# Mutating a minibinder against a DUF5753 protein

The target is a DUF5753 domain-containing protein from Nocardiopsaceae, or possibly one domain of it: MTQQIVETDHAIIPRPDATPASLRAAIARVRPSSLREFDQQLLEASTEAQAAQNVGPLRVFCASWAMYVEIQRFPLRAQRLAALEHMVDTGHPDTRSAVREIAELLREASEDLGQ

The starting design is a 94-residue minibinder: KKEKIRVVRQFFFLFFVIGGHNPSGFVIFENLMMKLVKFLRKKDDDDDDDDKELIKKDSKKFIKKIEAEPDEYGFDDAEAFLKMIKKILKKFLK

Here is the predicted structure of the unmutated complex.
């Protein structure tokens, strides 16, 4: 899997700040179908942060969505994640391998972000 | 529904953001995720309450292992991780 796809996979937006506003603007450009999920999770994280009287749930929310945007802003990586998710949804015989590769994409995004 | 696979992605988010970097922790987490994926793909009108109870049982074992030995599985803040995992699991295993 050391193909040269990464060298030809240009980001379609710059990396956003890991704040709710910047992440939402980025998602609107690279994956608008995820905006409903983003908004619902933001509401949940904000409610939990208020109940816990700390920003921990919001930090986790922002870090998680920053990882997602880091993948989605590169079209070939976004395409690969979608294909892997489709394999899992349909019960493909290689589902265990697909789950591992999804985990690798997420881990690599976390490393790139310094998380 | 695509919502089911997004649950798996949420669990991996939590594991990589809050969780450990220990291979043993990842192995037990991945095994639980595979069981959850198989459960979520079954039809909702299937009479498979026994499978639901097995997932609840395995989830409790996973939680207890991390609660008992968080350093062995590489969790810096196991309490925060488990609180969020429990919340998601209850949402999908009610």
């Amino acid at each position: 899997m050391t193909q040269q796809i990464v060298e030809t996979d240009h980001a379609i937006i710059p990396r956003p700040d890991a704040t709710p506003a910047s992440l939402r603007a980025a998602i609107a450009r690279v994956r608008p179908s995820s905006l409903r999920e983003f908004d619902q999770q933001l509401l949940e994280a904000s409610t939990e942060a208020q109940a816990a009287q700390n920003v921990g749930p919001l930090r986790v929310f922002c870090a998680s969505w920053a990882m997602y945007v880091e993948i989605q802003r590169f079209p070939l990586r976004a395409q690969r994640l979608a294909a892997l998710e489709h394999m899992v949804d349909t019960g493909h015989p290689d589902t265990r391998s697909a789950v591992r590769e999804i985990a690798e994409l997420l881990r690599e995004a976390s490393e790139d972000l310094g998380q | 529904k695509k919502e089911k696979i997004r649950v798996v992605r949420q669990f991996f988010f939590l594991f990589f953001v809050i969780g450990g970097h220990n291979p043993s922790g990842f192995v037990i987490f991945e095994n639980l995720m595979m069981k959850l994926v198989k459960f979520l793909r079954k039809k909702d009108d299937d009479d498979d309450d026994d499978d639901k109870e097995l997932i609840k049982k395995d989830s409790k074992k996973f939680i207890k292992k991390i609660e008992a030995e968080p350093d062995e599985y590489g969790f810096d803040d196991a309490e925060a991780f488990l609180k969020m995992i429990k919340k998601i699991l209850k949402k999908f295993l009610k």

The site is mostly helical. Binder helix 1 lies across a nonpolar surface that includes target Val60, Met67, Tyr68, Val99, Ala103 and Leu106, with target Glu37 and Glu85 nearby. Helix 2 faces target Arg96 and Arg100, and helix 4 reaches target Glu44 and Glu48.

None of these binders was made or assayed; structures and outcomes alike are computed. Each candidate is compared with the working design, the best one so far.

## 1. Binder positions 16 and 41

Is mutating phenylalanine 16 to leucine and arginine 41 to phenylalanine deleterious to binding? Yes, severely so in the prediction.

Phe16 rests against target Met67, Ala103, Leu106 and Arg107, while Arg41 hydrogen-bonds to the backbone of target Val88, which phenylalanine cannot do. The candidate has no reliable placement, and the mutations' effects cannot be separated. Neither is kept.

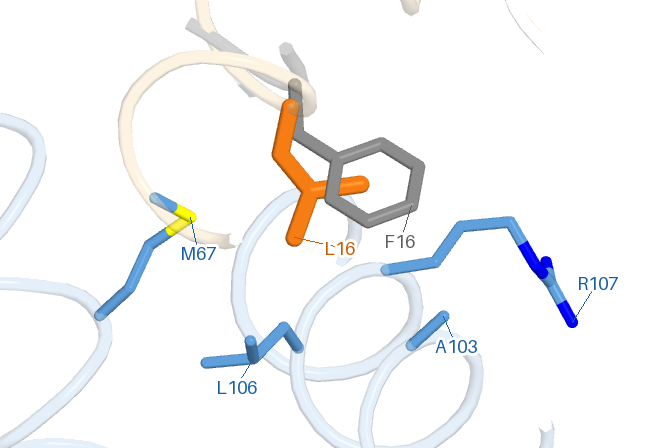
Phenylalanine 16 to leucine, with the old side chain gray, the new one orange, and target Met67, Ala103, Leu106 and Arg107 blue. These views use one predicted model apiece and draw its polar contacts as dashes; the text counts only contacts that most of the models share.

## 2. Binder positions 18 and 30

Would isoleucine 18 to valine and glutamate 30 to arginine strengthen the binder's grip? No, the predicted grip is far weaker, and both are dropped.

Ile18 only grazes target Val60, but Glu30 forms salt bridges with target Arg96 and Arg100. Arginine here would plausibly repel them, though the candidate's position is too uncertain to show this.

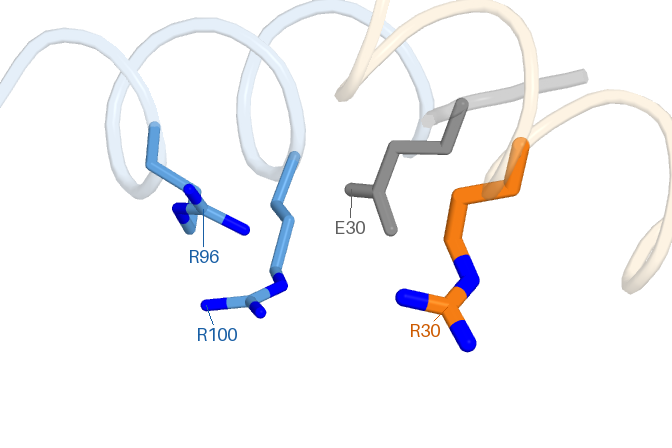
Glutamate 30 to arginine, beside target Arg96 and Arg100.

## 3. Binder positions 9, 31 and 41

What is the expected effect of arginine 9 to aspartate, asparagine 31 to phenylalanine and arginine 41 to serine? Binding is expected to diminish greatly, so the working design stands.

Arg9 pairs with target Glu37 and Glu85, and aspartate would bring negative charge to that acidic patch. The hydrogen bonds from Asn31 to target Arg96 and from Arg41 to target Val88 are probably lost too. No dependable complex emerges.

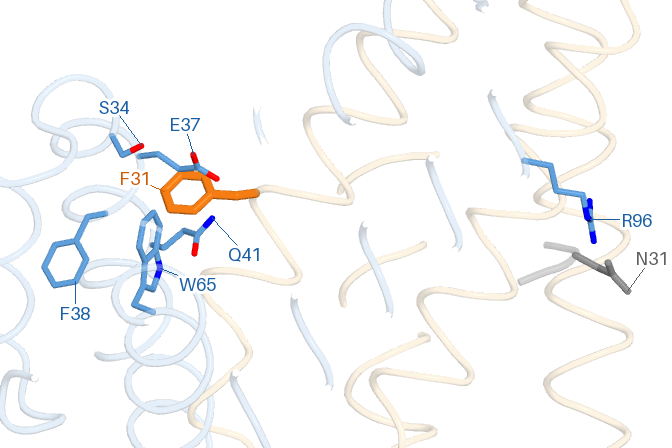
Asparagine 31 to phenylalanine, overlaid on the earlier pose, with target Glu37, Gln41, Trp65 and Arg96.

## 4. Binder positions 9, 31 and 84

Could arginine 9 to aspartate, asparagine 31 to glutamine and methionine 84 to histidine boost affinity? No, predicted affinity falls steeply, and none is retained.

Glutamine lengthens the side chain that bonds to target Arg96, and histidine puts a polar ring where Met84 meets target Val60. The arrangement is again unresolved. Asp9 is a suspect shared with candidate 3, but neither isolates it.

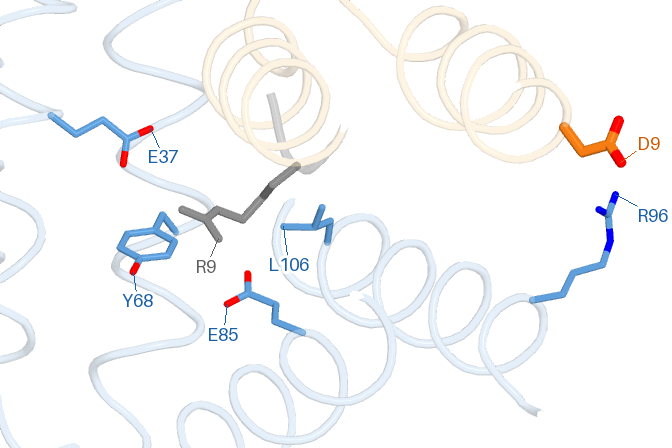
Arginine 9 to aspartate, overlaid on the earlier pose, with target Glu37, Tyr68 and Glu85.

## 5. Binder positions 16, 17 and 34

Do phenylalanine 16 to valine, valine 17 to isoleucine and methionine 34 to alanine harm binding? Yes, the predicted harm is large, and all are discarded.

Val17 touches target Val60 and Ala63, and Met34 lies against target Arg96 and Val99. Shrinking Phe16 and Met34 may remove too much packing surface, but there is no trustworthy structure to check.

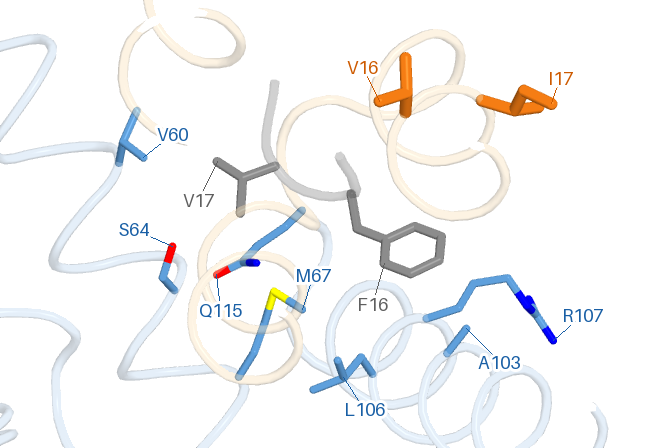
Phenylalanine 16 to valine and valine 17 to isoleucine, overlaid on the earlier pose, with target Val60, Met67 and Leu106.

## 6. Binder positions 12, 69 and 84

Would phenylalanine 12 to alanine, glutamate 69 to proline and methionine 84 to leucine tighten the grip? No, modelled binding is much weaker, so nothing carries forward.

Phe12 covers target Val99, Ala103 and Leu106, a patch that alanine is probably too small to fill. Glu69 sits in a loop without lasting target contact, while Met84 meets target Val60. Where the replacements would lie is unclear.

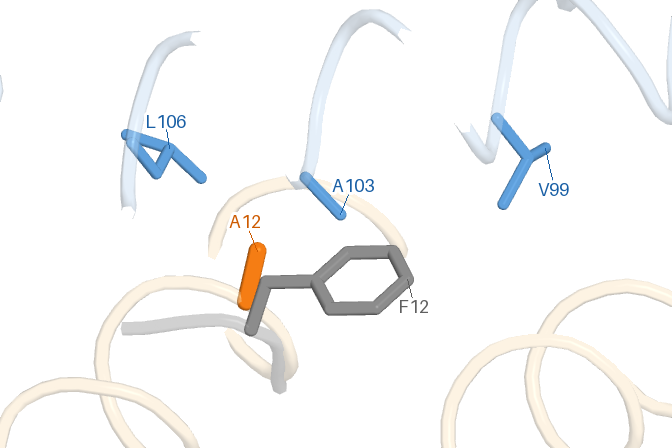
Phenylalanine 12 to alanine, with target Val99, Ala103 and Leu106.

## 7. Binder positions 5 and 30

What should isoleucine 5 to valine and glutamate 30 to aspartate do to binding? They are expected to have about no effect, and the working design stays.

Val5 keeps the contacts of Ile5 with target Glu85, Val88 and Asp89. Asp30 still pairs with target Arg96 but loses Arg100, and binder Asn31 loses its hydrogen bond to target Arg96. Shorter side chains of the same character seem tolerable here.

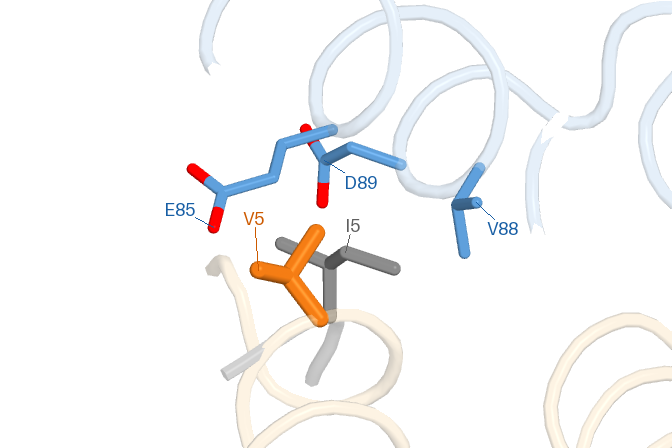
Isoleucine 5 to valine, with target Glu85, Val88 and Asp89.

## 8. Binder positions 13, 34 and 83

Could phenylalanine 13 to aspartate, methionine 34 to leucine and lysine 83 to serine raise affinity? No, computed affinity drops sharply, and the candidate is set aside.

Phe13 nestles against target Ser64, Met67 and Tyr68, where burying a charge would probably be costly. Leu34 may also disturb packing at target Arg96 and Val99, whereas Lys83 has no stable contact to lose. The candidate cannot be placed with confidence.

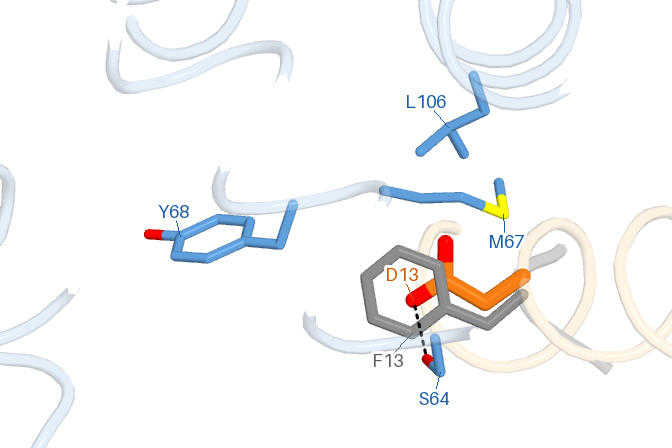
Phenylalanine 13 to aspartate, with target Ser64, Met67, Tyr68 and Leu106.

## 9. Binder positions 6, 26 and 87

Are arginine 6 to glutamate, phenylalanine 26 to glutamate and lysine 87 to threonine deleterious? No, they are predicted to be advantageous, and all enter the working design.

Arg6 only brushes target Glu37, whereas Glu6 forms a salt bridge with target Arg36, despite the like charge of Glu37 nearby. Position 26 trades packing against target Ala103 for a salt bridge with Arg107. Thr87 gives up the bridge to target Glu48. The new charge pairs plausibly outweigh this loss and some lost packing elsewhere, but no single mutation can take the credit.

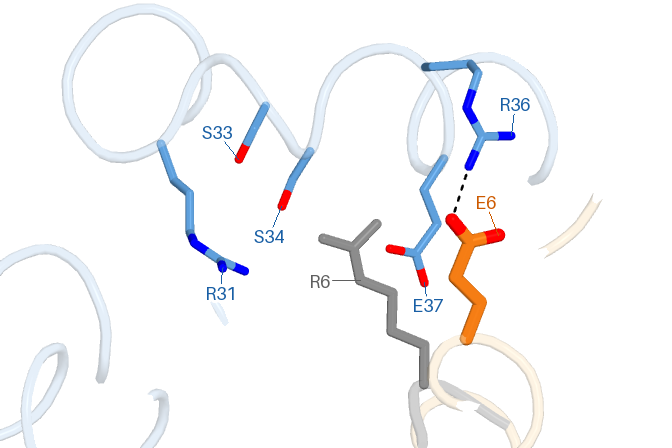
Arginine 6 to glutamate, with target Arg31, Arg36 and Glu37.

## 10. Binder positions 12 and 37

Would phenylalanine 12 to alanine and valine 37 to isoleucine strengthen binding? No, predicted binding weakens, and neither is kept.

Phe12 spans target Val99, Ile102, Ala103 and Leu106, while Ala12 scarcely reaches Leu106. Ile37 meets target Val88 just as Val37 does. The missing ring is thus the likelier cause, and extra packing by binder Phe13 apparently does not make up for it.

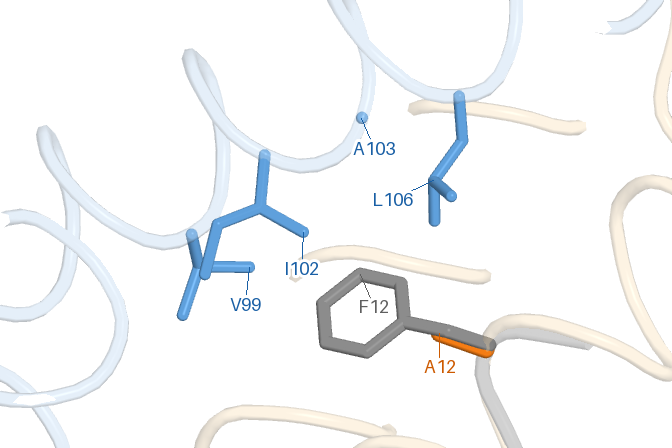
Phenylalanine 12 to alanine, with target Val99, Ile102, Ala103 and Leu106.

## 11. Binder positions 5, 14 and 34

How should binding respond to isoleucine 5 to glutamine, leucine 14 to valine and methionine 34 to glutamate? It is expected to diminish greatly, so all are dropped.

Gln5 exchanges packing against target Glu85 and Val88 for a hydrogen bond to Asp89. Val14 settles more closely against target Val60, and Glu34 leaves target Thr95 but pairs with Arg96. Meanwhile, binder Glu6 and Arg9 lose their bridges to target Arg36 and Glu37. New polar contacts, it seems, need not repay those displaced.

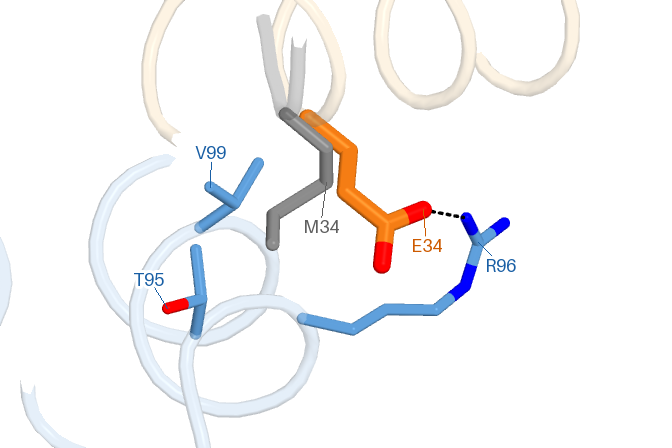
Methionine 34 to glutamate, with target Thr95, Arg96 and Val99.

## 12. Binder positions 33 and 88

Could methionine 33 to isoleucine and isoleucine 88 to glutamate boost affinity? No, modelled affinity is far lower, and the working design stands.

Before and after, position 33 only skims target Val99 and position 88 has no persistent target contact. Yet the binder shifts, parting its Glu30 from target Arg96 and its Gln10 from target Gln41. The mutated residues' own contacts do not explain this; disturbed packing within the binder is one possibility.

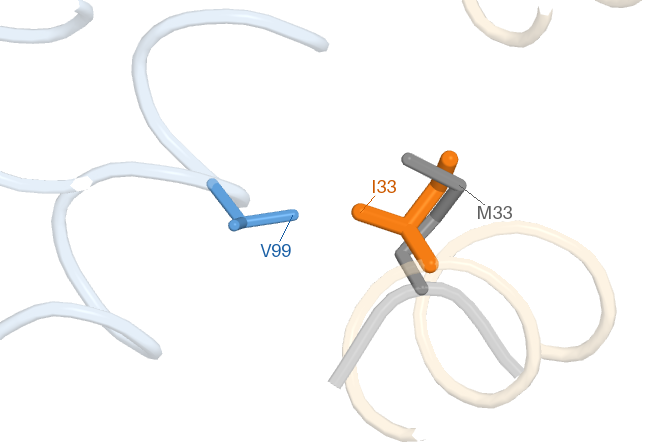
Methionine 33 to isoleucine, with target Val99.

## 13. Binder positions 6, 34 and 83

Is binding impaired by glutamate 6 to methionine, methionine 34 to leucine and lysine 83 to serine? Yes, the prediction is far worse, and none carries forward.

Met6 still touches target Glu37 but cannot form a salt bridge with Arg36. Leu34 keeps target Arg96 and swaps Thr95 for Val99, while Ser83 loses a faint contact with target Glu48. The missing bridge may matter, as may packing lost by binder Arg9, Phe13 and Glu30.

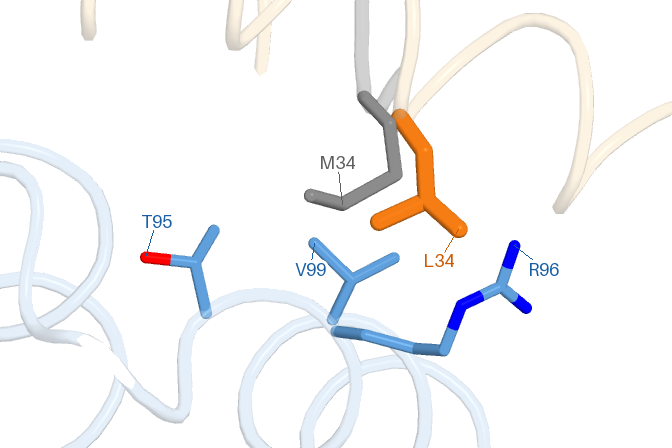
Methionine 34 to leucine, with target Thr95, Arg96 and Val99.

## 14. Binder positions 1 and 80

Would lysine 1 to serine and alanine 80 to leucine strengthen the grip? Yes, predicted binding strengthens, and both join the working design.

Lys1 lightly touches target Arg36, whereas Ser1 brushes target Asp89. Leu80 just reaches target Arg59 and Val60, where Ala80 makes no regular contact. Less charge repulsion or more nonpolar surface could help, but such faint contacts do not settle the cause.

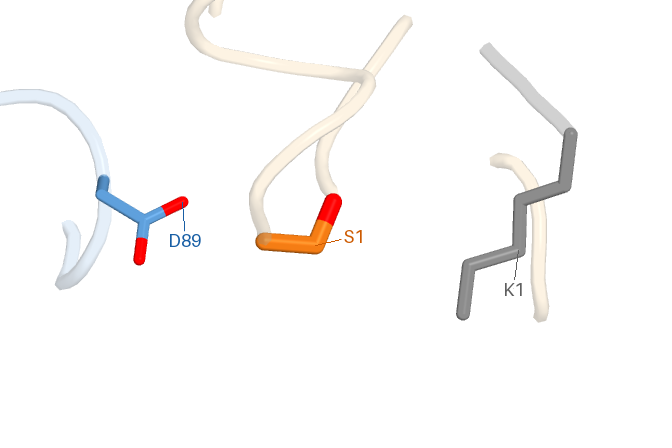
Lysine 1 to serine, with the old binder overlaid on the new pose, near target Asp89.

## 15. Binder positions 6, 16 and 17

What is the expected effect of glutamate 6 to asparagine, phenylalanine 16 to tryptophan and valine 17 to isoleucine? Binding is expected to fall steeply, so all are discarded.

Asn6 loses the bridge to target Arg36. Trp16 hydrogen-bonds to the backbone of target Ala103 but leaves Met67, and binder Glu26 loses its bridge to target Arg107. Ile17 keeps the contacts of Val17. Lost charge pairing and added bulk at position 16 are both plausible causes.

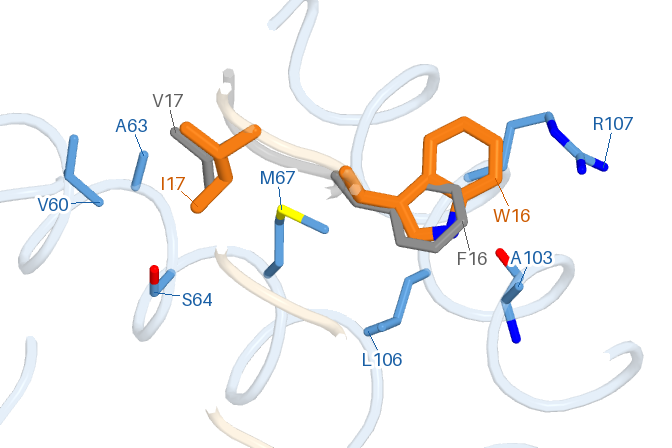
Phenylalanine 16 to tryptophan and valine 17 to isoleucine, with target Val60, Met67, Ala103 and Arg107.

## 16. Binder position 16

Could phenylalanine 16 to glutamine boost affinity? Yes, predicted affinity rises, and the mutation is kept.

Gln16 loses target Ala103 but still lies against Met67, Leu106 and Arg107. Binder Phe13, Leu80 and Lys91 gain packing against target Leu106, Pro57 and Glu44, respectively. This mutation comes alone, so the gain is its own. A flexible side chain with a polar tip may suit the border between nonpolar surface and target Arg107. Leucine, valine and tryptophan appear only alongside other mutations, so their individual effects remain unknown.

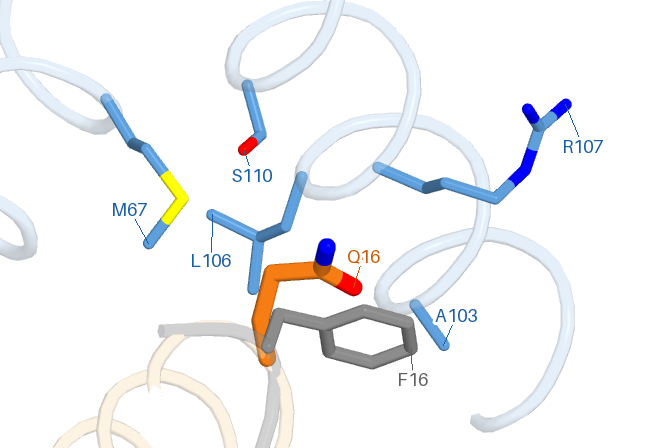
Phenylalanine 16 to glutamine, with target Met67, Ala103, Leu106, Arg107 and Ser110.

## What this target wants from a binder

Candidate 16 is the best design overall: SKEKIEVVRQFFFLFQVIGGHNPSGEVIFENLMMKLVKFLRKKDDDDDDDDKELIKKDSKKFIKKIEAEPDEYGFDDAELFLKMIKTILKKFLK

It carries Ser1, Glu6, Gln16, Glu26, Leu80 and Thr87. Its interface is modelled with confidence, and it is predicted to bind far better than the starting design.

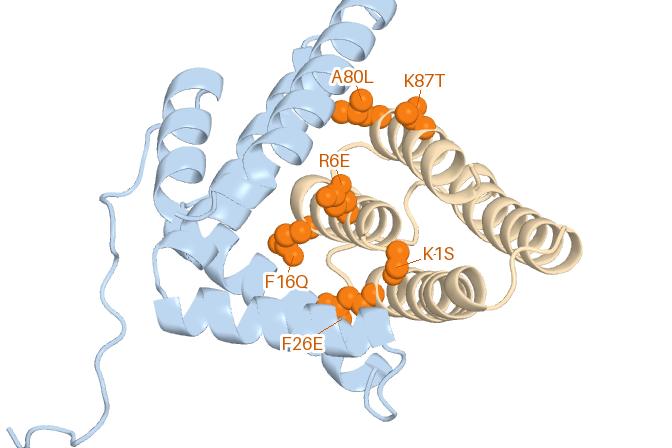
The whole final complex, with the target pale blue, the binder pale orange and side chains that differ from the start as orange spheres.

The predictions favor a nonpolar center on binder helix 1: Phe12 against target Val99, Ile102, Ala103 and Leu106, Phe13 against target Trp65 and Tyr68, and Val17 against target Val60 and Met67. At neighboring position 16, they prefer glutamine to phenylalanine. Binder Met34 extends the packing to target Thr95 and Arg96, and binder Leu80 and Met84 cover the surface around target Pro57.

Around this center they favor complementary charges: binder Glu6 for target Arg36, Arg9 for target Glu37 and Glu85, an acid at position 30 for target Arg96, and Lys91 for target Glu44. Binder Arg41 rests against target Thr90 and Gly91, and Thr87 ends up hydrogen-bonded to target Glu48. The role of binder Glu26 is less certain, since its bridge to target Arg107 is not among the final contacts.

The predictions argue against shrinking binder Phe12, putting a charge at position 13, reversing the charge at 9 or 30, and removing the acid at 6. Every candidate that replaces Met34 or Arg41 also fares poorly. These cautions come from combined mutations, so each remains an inference.